# Worked steps in binder design against a Rhodobacterales serine protease

The target is a serine protease from Rhodobacterales; the sequence below may be only one domain of it. The binder is an 85-residue miniprotein. Structures and outcomes alike are computed, not measured: the effect of each sequence change is inferred from how a structure prediction model scores the interface.

Target sequence: MLNGFRAEQGLGTVAPSEKLEEAAMAHALDMMRGGFFDHRGSDGSDVMARVRRAGYGACAVAENIARGQGGLAEVMGDWVASPGHRANLSMPQVTGYGLVRAQGNIWVLVLGRDGC

Starting binder sequence: DEEELDEELAEEMIEMVRKQKGAKDEPQVVFDLSEIGEELLEEALEEALEILKEDGVERVRVMKDGKKSISLLEFAEEYLREKRR

In silico complex, binder last:
């Protein structure tokens, strides 16, 4: 689904990254347990700090978050329809992603580029 | 080729500025500019400011030298003010 959207835009594929999944899940769980919905973690971290903490040597990283969608097709459709979220899905030079859902239908997608 | 990688990163930052200009949703994207050479960085920031001049809302964030990320607009205004004066 993500790579299908990217192919329609003429973009390179992104591969699942365990490190980006780890960062995404940590933030999803933080939001679930803390009862908040924000890119900023309860410890003040942003997405760059979280992926680096997971060992991903990012030079660029993007994050989409969502709450309430019951399935992957719904959340992806909502992100594609939302201009800024769509821009992250089509970020030209990212190579990896992590996409997770925590209890309460809290979704986190992280896209990244490393090797800089 | 390190110069080519710096140029690619700067170009990607500029593309994200264009893609997210005027967006009212709240995604996040962050670039680390620590390794970009000063002249290329200045050129990229000037281009970003030109793109954003009619819309002061910015969703792209940047960081340099291990410091916390801030908005690209804030970073560019401070960086270029110091270089121009």
């Amino acid at each position: 689904m993500l790579n299908g959207f990217r192919a329609e835009q003429g973009l390179g594929t992104v591969a699942p990254s365990e490190k980006l999944e780890e960062a995404a899940m940590a933030h999803a769980l933080d939001m679930m347990r803390g009862g908040f919905f924000d890119h900023r973690g309860s410890d003040g971290s942003d997405v760059m700090a979280r992926v680096r903490r997971a060992g991903y040597g990012a030079c660029a990283v993007a994050e989409n978050i969502a709450r309430g969608q019951g399935g992957l097709a719904e959340v992806m459709g909502d992100w594609v329809a939302s201009p800024g979220h769509r821009a992250n899905l089509s970020m030209p030079q990212v190579t990896g992603y992590g996409l997770v859902r925590a209890q309460g239908n809290i979704w986190v997608l992280v896209l990244g580029r490393d090797g800089c | 080729d390190e110069e080519e990688l710096d140029e690619e990163l700067a170009e990607e930052m500029i593309e994200m500025v264009r893609k997210q200009k005027g967006a009212k949703d709240e995604p996040q994207v962050v670039f680390d500019l620590s390794e970009i050479g000063e002249e290329l960085l200045e050129e990229a920031l000037e281009e970003a400011l030109e793109i954003l001049k009619e819309d002061g809302v910015e969703r792209v964030r940047v960081m340099k030298d291990g410091k916390k990320s801030i908005s690209l607009l804030e970073f560019a205004e401070e960086y270029l003010r110091e270089k121009r004066r």

The target site has three parts. An exposed strand, C59 to N64, offers its backbone edge. A greasy patch lies around V47, M48 and M91. A polar rim includes H39, D46, R52, N88, S90 and R113.

The starting binder meets it with two main elements. Strand 1 (Q28 to D32) pairs with the target strand, while helix 1 lies over the target's P83 to Q93 region and reaches R113. This design is the first reference. Each step changes the current reference, which is replaced only when a variant is predicted to be better.

## K19->R/Q28->N

Problem: In helix 1, K19 lies against target A87 and hydrogen-bonds to S90. Q28, opening strand 1, covers H39 and pairs by backbone with E63 and N88. Tell me what K19->R/Q28->N does to predicted affinity for the target.

Solution: Leaves it about unchanged, so the reference stays. The modelled binder nevertheless sits elsewhere: R19 has only slight contact with L72, and N28 meets P16 and Y97. The similar score therefore says little about either mutation at the original site.

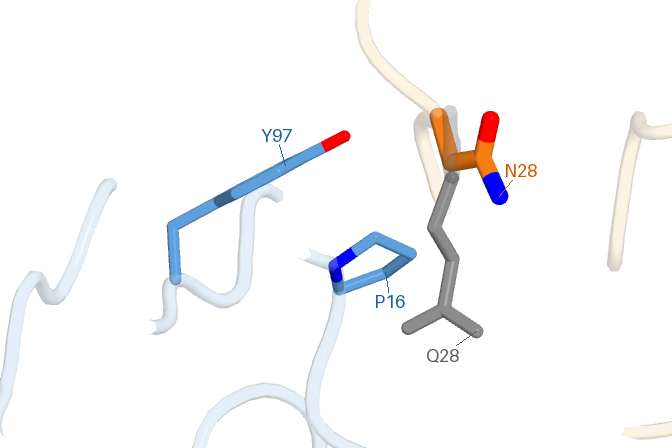
Close-up of Q28->N, the old binder laid onto the new pose, with the old side chain gray, the new one orange, and target P16 and Y97 blue. These views use one predicted model apiece and draw its polar contacts as dashes; the text goes by what most predictions agree on, which may be fewer bonds.

## E15->M/Q28->L

Problem: E15, on helix 1, rests on target P92. Q28 keeps its place beside H39, E63 and N88. With respect to the target, is the E15->M/Q28->L variant predicted to bind more tightly than the reference?

Solution: No; binding is predicted to be weaker, and the reference stands. The binder shifts again. M15 has no lasting contact, while L28 sits on E21 and V100 and pairs by backbone with L99 and R101. Greasy L28 may favor this other surface, though the two mutations are not separated.

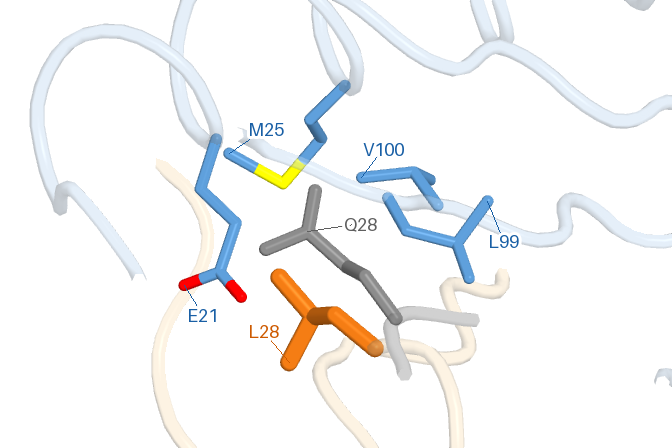
Close-up of Q28->L, the old binder laid onto the new pose, with target E21, M25, L99 and V100.

## Q28->T/F31->S

Problem: Q28 lies at H39 and pairs with E63. F31, further along strand 1, presses its ring onto target A60 and M91. Does Q28->T/F31->S help or hurt?

Solution: Hurts, by a large predicted margin; the reference is kept. The model no longer places the binder reliably, so no new contacts can be read. Replacing a large aromatic with small, polar serine probably costs greasy contact, but Q28->T changes at the same time.

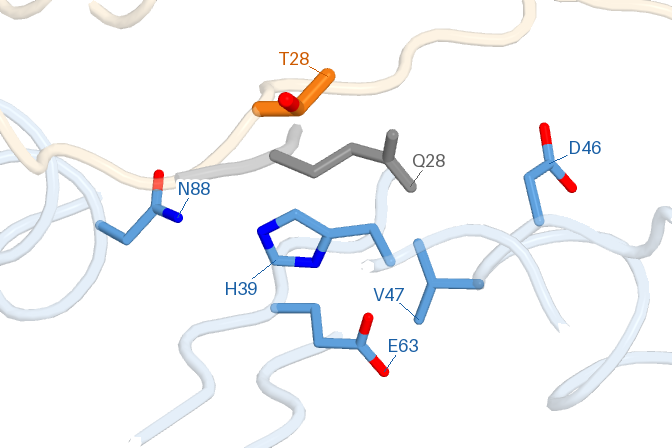
Close-up of Q28->T, the variant laid onto the earlier design's pose, with target H39, D46, V47, E63 and N88.

## M16->W/E26->D/Q28->R

Problem: M16, on helix 1, nestles among target A87, N88 and M91. E26, in the loop before strand 1, gives a backbone hydrogen bond to H39, and Q28 sits next to it. Verdict on M16->W/E26->D/Q28->R?

Solution: Detrimental, according to the prediction, and not carried forward. The pose moves: W16 lands on L72, D26 just grazes M1, and R28 forms a salt bridge with E21 beside P16 and Y97. Arginine's positive charge plausibly draws it to E21, away from the original site.

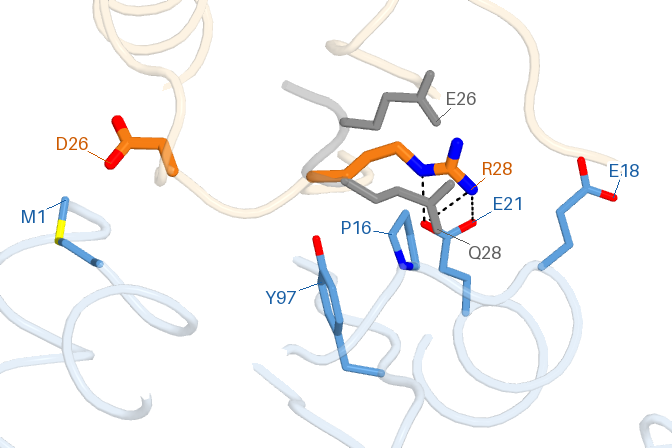
Close-up of Q28->R and E26->D, the old binder laid onto the new pose, with target M1, P16, E18, E21 and Y97.

## E12->K/K19->Q/M63->F

Problem: E12, on helix 1, touches target M91, P92 and Q93 and hydrogen-bonds to the Q93 backbone. K19 holds S90, and M63, on strand 2, covers M48 and R52. Weaker or stronger: the binder with E12->K/K19->Q/M63->F?

Solution: Weaker, by a large predicted margin, so the reference remains. The binder has no reliable placement. Two of the three mutations change charge, which may disturb the helix's polar contacts, but nothing here isolates a culprit.

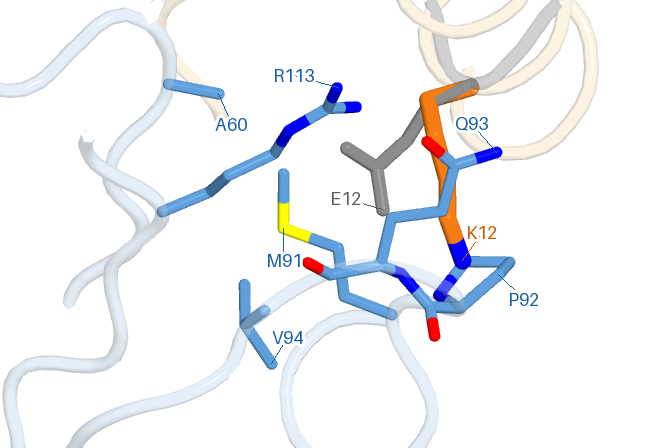
Close-up of E12->K, the variant laid onto the earlier design's pose, with target A60, M91, P92, Q93, V94 and R113.

## E12->D/E26->S/V30->I

Problem: E12 again faces M91, P92 and Q93, and E26 reaches H39 through its backbone. V30, in strand 1, touches target M48 and pairs with V61. Tell me what E12->D/E26->S/V30->I does to predicted affinity for the target.

Solution: Raises it, and this triple variant becomes the new reference. D12 and S26 keep the contacts of the residues they replace. I30 still pairs with V61 and now reaches D46 and V47 as well as M48. The larger greasy side chain is a likely contributor, not a proven one.

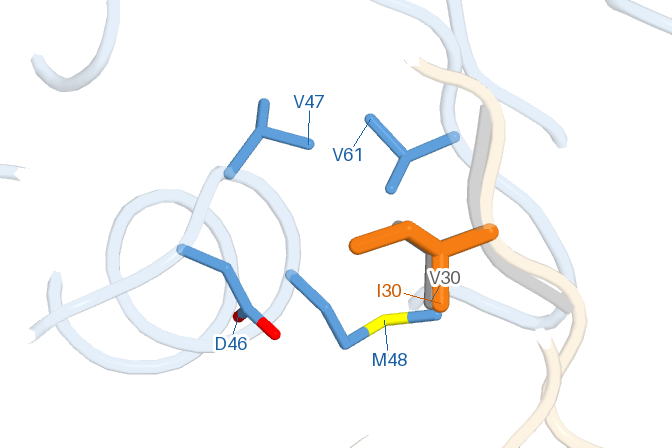
Close-up of V30->I, with target D46, V47, M48 and V61.

## E8->L/M16->V

Problem: Near the start of helix 1, E8 forms a salt bridge with target R113 and touches Q93. M16 covers A87 and M91. With respect to the target, is the E8->L/M16->V variant predicted to bind more tightly than the reference?

Solution: No; binding is predicted to be far weaker, and the reference holds. The placement becomes unreliable. Leucine cannot pair with R113's charge, and valine is smaller than methionine; either loss could matter.

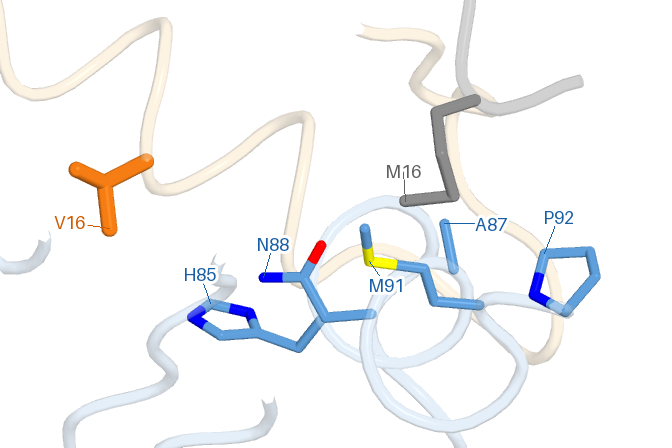
Close-up of M16->V, the variant laid onto the earlier design's pose, with target H85, A87, N88, M91 and P92.

## Q20->M/E35->K

Problem: Q20, late in helix 1, hydrogen-bonds to target N88 and to the G84 backbone. E35, in the loop after strand 1, has no lasting target contact. Does Q20->M/E35->K help or hurt?

Solution: Helps, by prediction, and both mutations enter the reference. M20 gives up the hydrogen bonds but lies against G84 and A87, while K35 now touches C116. Added greasy contact at position 20 may outweigh the lost polar ones, although K35 could share the credit.

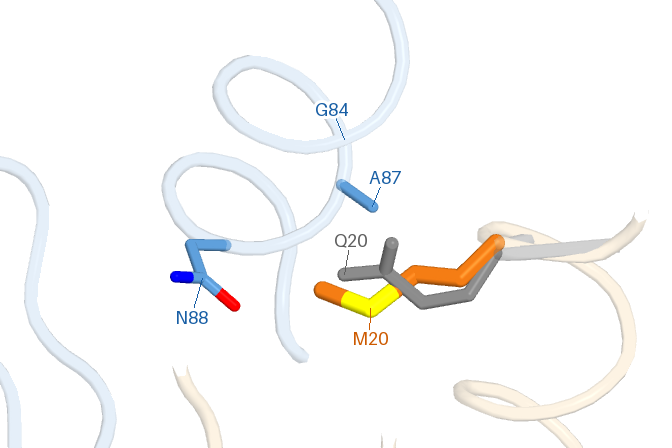
Close-up of Q20->M, with target G84, A87 and N88.

## Q28->T/E42->I

Problem: Q28 still covers H39 and pairs with E63. E42, on helix 2, has no lasting contact with the target. Verdict on Q28->T/E42->I?

Solution: Detrimental, with a large predicted loss; the reference is unchanged. No trustworthy placement emerges, so the contacts cannot say which mutation is responsible.

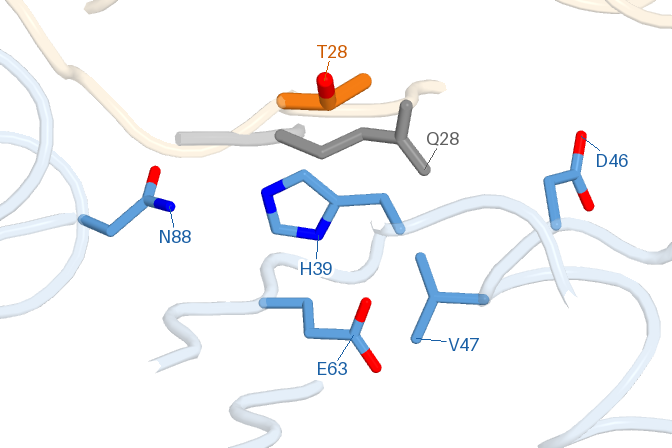
Close-up of Q28->T, the variant laid onto the earlier design's pose, with target H39, D46, V47, E63 and N88.

## D12->E/M16->W

Problem: D12 touches target P92 and Q93 and hydrogen-bonds to the Q93 backbone. M16 lies on A87 and M91. Weaker or stronger: the binder with D12->E/M16->W?

Solution: Weaker, and by a large predicted margin, so the reference stays. Yet E12 keeps its hydrogen bond and adds M91, and W16 gains contact and a hydrogen bond with N88. The one loss is M20's contact with A87. Tryptophan's bulk may crowd M20, but the contacts do not account for so large a drop.

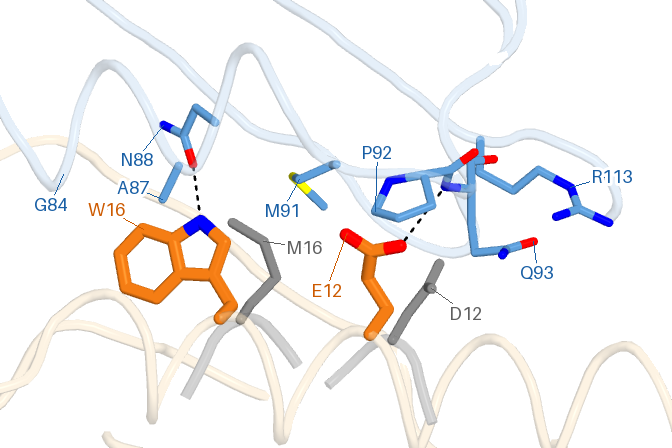
Close-up of M16->W and D12->E, with target G84, A87, N88, M91, P92, Q93 and R113.

## L5->Q/I30->V

Problem: L5, at the start of helix 1, has only passing contact with target R113. I30 covers D46, V47 and M48 and pairs with V61. Tell me what L5->Q/I30->V does to predicted affinity for the target.

Solution: Lowers it; I30 stays in the reference. Q5 gains a backbone hydrogen bond to R113, but V30 keeps only M48 and its V61 pairing, and D12 loses its bond to Q93. The smaller side chain at 30 is a reasonable suspect, in keeping with the earlier gain that included V30->I.

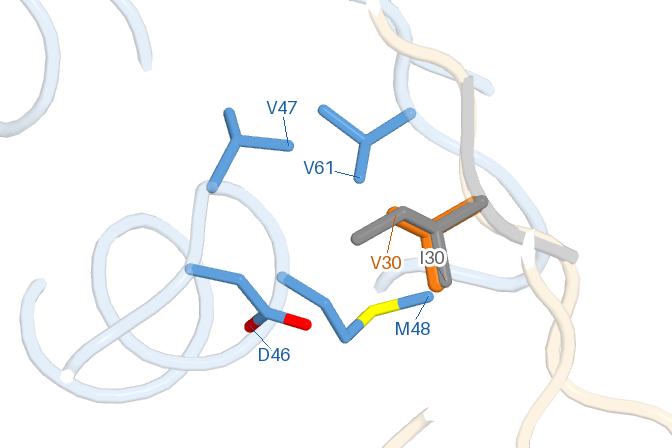
Close-up of I30->V, with target D46, V47, M48 and V61.

## L5->I/L9->I

Problem: L5 grazes R113, and L9, one helix turn on, rests on target C59. With respect to the target, is the L5->I/L9->I variant predicted to bind more tightly than the reference?

Solution: No, predicted binding is essentially unchanged, and the reference is retained. I5 now meets C59, R113 and G115, and I9 keeps C59. Both swaps preserve greasy character and size, which fits the small effect.

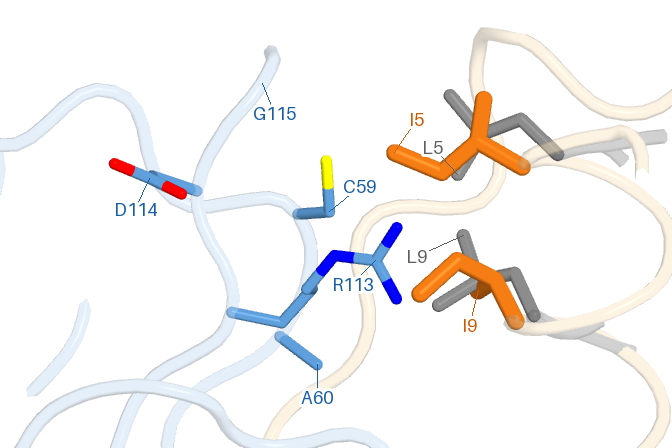
Close-up of L5->I and L9->I, with target C59, A60, R113, D114 and G115.

## Q28->V/M63->K

Problem: Q28 sits at H39, pairing with E63 and N88. M63, on strand 2, covers target M48. Does Q28->V/M63->K help or hurt?

Solution: Hurts, with a large predicted loss; the reference survives. The binder is not placed reliably. Lysine puts a charge where a greasy side chain met M48, a plausible cost, but Q28->V may also contribute.

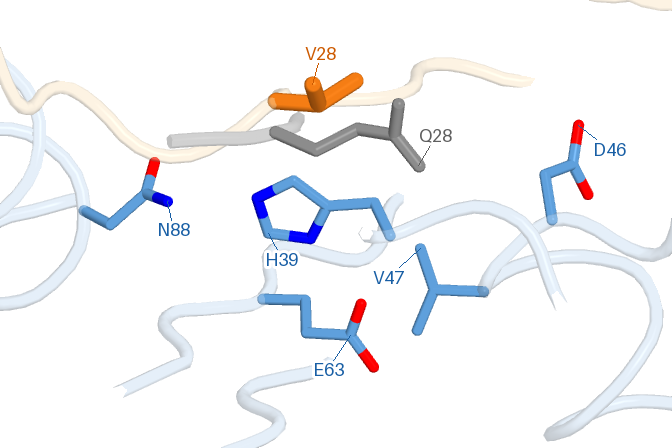
Close-up of Q28->V, the variant laid onto the earlier design's pose, with target H39, D46, V47, E63 and N88.

## E8->G/Q28->L

Problem: E8 holds its salt bridge with R113, and Q28 its place by H39. Verdict on E8->G/Q28->L?

Solution: Detrimental, by a large predicted margin, and the reference does not move. G8 has no side chain to meet R113. L28 again sits on E21 and V100 and pairs with L99 and R101, in a shifted pose like that of the earlier Q28->L variant.

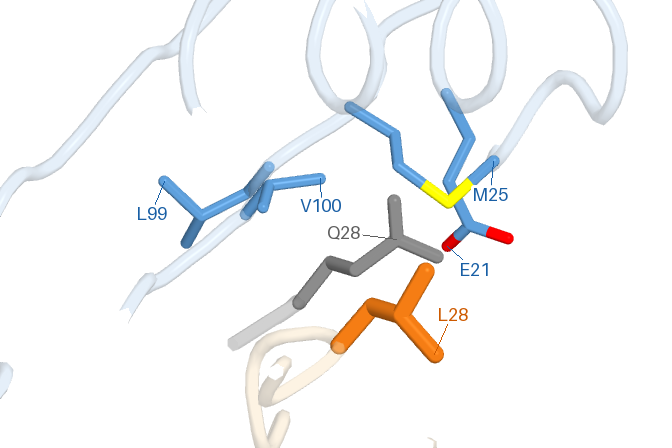
Close-up of Q28->L, the old binder laid onto the new pose, with target E21, M25, L99 and V100.

## S26->E/S69->P

Problem: S26 reaches H39 through its backbone. S69, in a loop, hydrogen-bonds to target D46. Weaker or stronger: the binder with S26->E/S69->P?

Solution: Neither, by prediction, so the reference keeps both serines. E26 makes the same backbone bond, and P69 swaps the hydrogen bond for contact with D46. A backbone bond can tolerate a change of side chain, which fits the result.

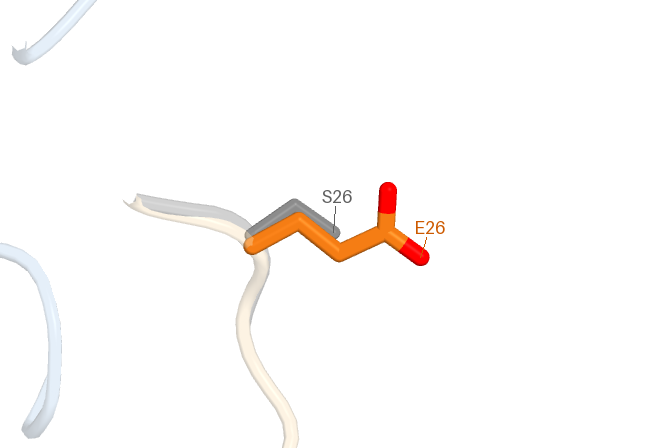
Close-up of S26->E; no target residue is close enough to be drawn.

## D12->A/Q28->T

Problem: D12 touches P92 and Q93 and bonds to the Q93 backbone. Q28 covers H39 and pairs with E63 and N88. Tell me what D12->A/Q28->T does to predicted affinity for the target.

Solution: Raises it, and the double variant becomes the reference. A12 drops the hydrogen bond but still touches P92 and Q93; T28 keeps every contact of Q28. M16 also reaches P92, and K19 now rests on S90. Small A12 may let the helix settle more closely, though T28 could equally contribute.

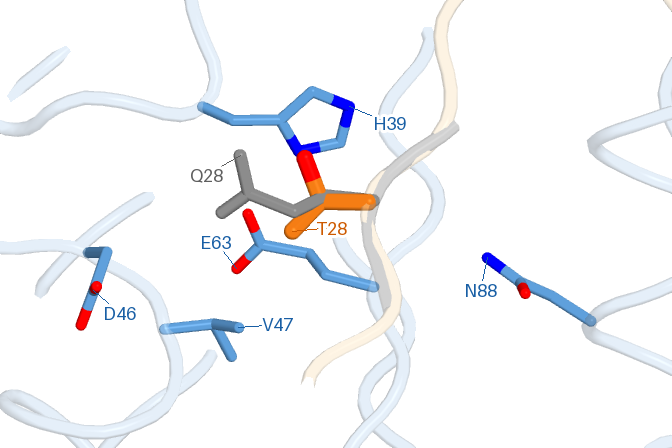
Close-up of Q28->T, with target H39, D46, V47, E63 and N88.

## K19->R/A23->S

Problem: K19 touches A87 and S90 and hydrogen-bonds to S90. A23, in the loop after helix 1, rests on target P83. With respect to the target, is the K19->R/A23->S variant predicted to bind more tightly than the reference?

Solution: No; it is predicted to bind far more weakly, and the reference stays. R19 keeps K19's contacts and adds a bond to the S90 backbone. S23 has little hold on P83, D25 loses P83 too, and K35 loses G115 and C116. Polar serine suits P83 less well, perhaps, but that seems a small cause for a large loss.

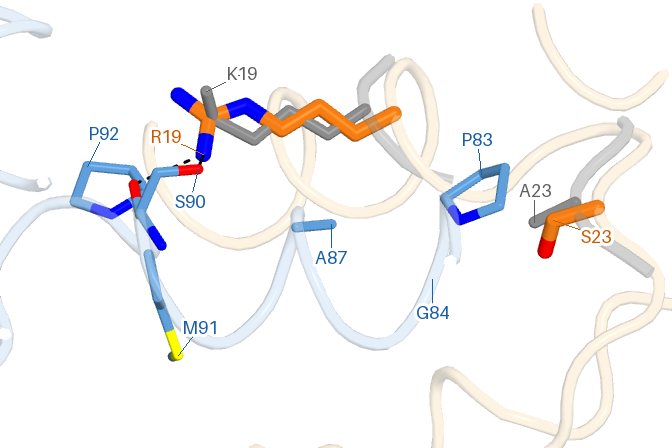
Close-up of K19->R and A23->S, with target P83, G84, A87, S90, M91 and P92.

## E11->K/E42->I

Problem: Neither E11, on helix 1, nor E42, on helix 2, has lasting contact with the target. Does E11->K/E42->I help or hurt?

Solution: Hurts, by a large predicted margin, leaving the reference as it was. K11 and I42 touch nothing lasting either. M16 loses P92, K19 its contact with S90, and K35 its bond to G115. These modest losses do not fully explain the result.

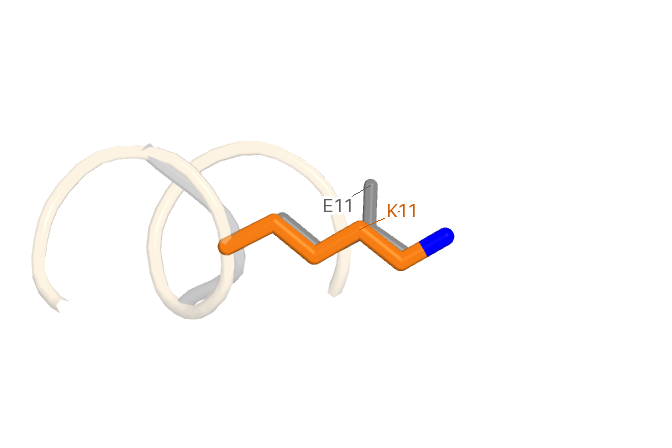
Close-up of E11->K; no target residue is close enough to be drawn.

## K19->R/A23->S/G56->P

Problem: K19 and A23 sit at S90 and P83 as before. G56, in a loop, has no lasting target contact. Verdict on K19->R/A23->S/G56->P?

Solution: Detrimental, by prediction, though less severely than K19->R/A23->S alone; the reference stands. R19 again holds S90 and S23 again has little grip on P83. P56 makes no contact, so why the loss is smaller remains unexplained.

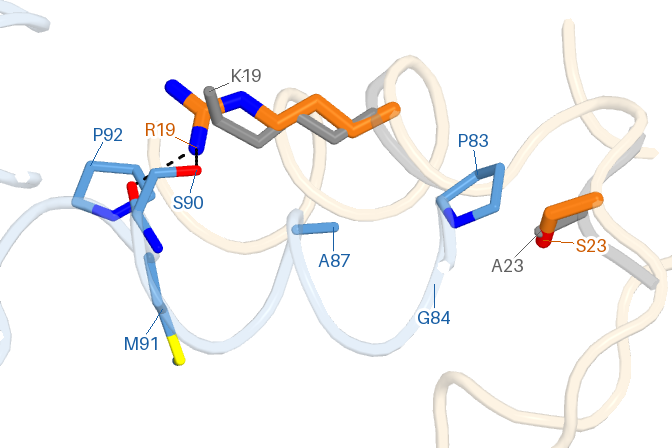
Close-up of K19->R and A23->S, with target P83, G84, A87, S90, M91 and P92.

## The best design and what the target wants

The overall best is the reference set by D12->A/Q28->T. It differs from the start by E12->A, Q20->M, E26->S, Q28->T, V30->I and E35->K, and is predicted to bind far better.

Final binder sequence: DEEELDEELAEAMIEMVRKMKGAKDSPTVIFDLSKIGEELLEEALEEALEILKEDGVERVRVMKDGKKSISLLEFAEEYLREKRR

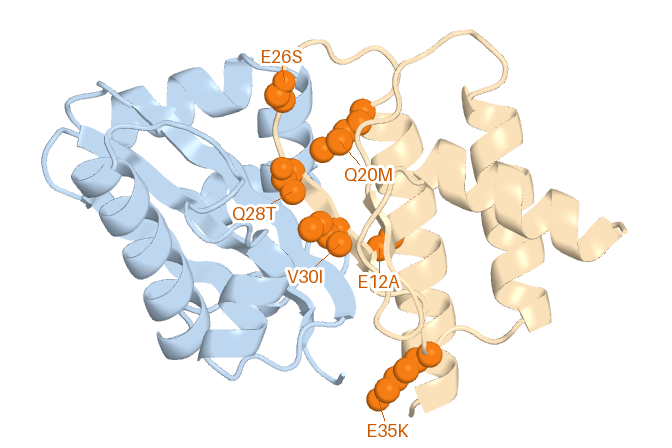
The whole final complex, target pale blue and binder pale orange, with side chains that differ from the start as orange spheres.

The predictions favor a strand laid along target C59 to E63, with greasy side chains facing the patch. Position 30 seems to want isoleucine, which reaches D46, V47 and M48; the step back to valine loses ground. F31 and M63 are best left large and greasy, since the variants that replace them do badly, though always alongside other mutations.

Position 28 needs care. Threonine keeps the contacts at H39, E63 and N88 in the best design, and its two failures come with F31->S or E42->I. Asparagine, leucine and arginine all accompany a shifted pose, and valine an unreliable one.

On helix 1, an acid at position 8 suits R113; both variants without it fare far worse, each with a second mutation. Position 12 needs no acid, as small alanine serves well beside P92 and Q93. Methionine at 16 and 20 suits the surface around G84, A87 and M91, and neither tryptophan nor valine at 16 appears in a successful variant. K19 and A23 are sensibly kept, though their separate effects are unknown. K35 adds contact at G115 and C116.

Positions 5, 9, 26 and 69 tolerate some change: isoleucine at 5 and 9, or glutamate at 26 with proline at 69, makes little predicted difference. Finally, avoid assuming that residues without target contact are free to change. Both variants with E42->I do far worse, and the contacts do not say why.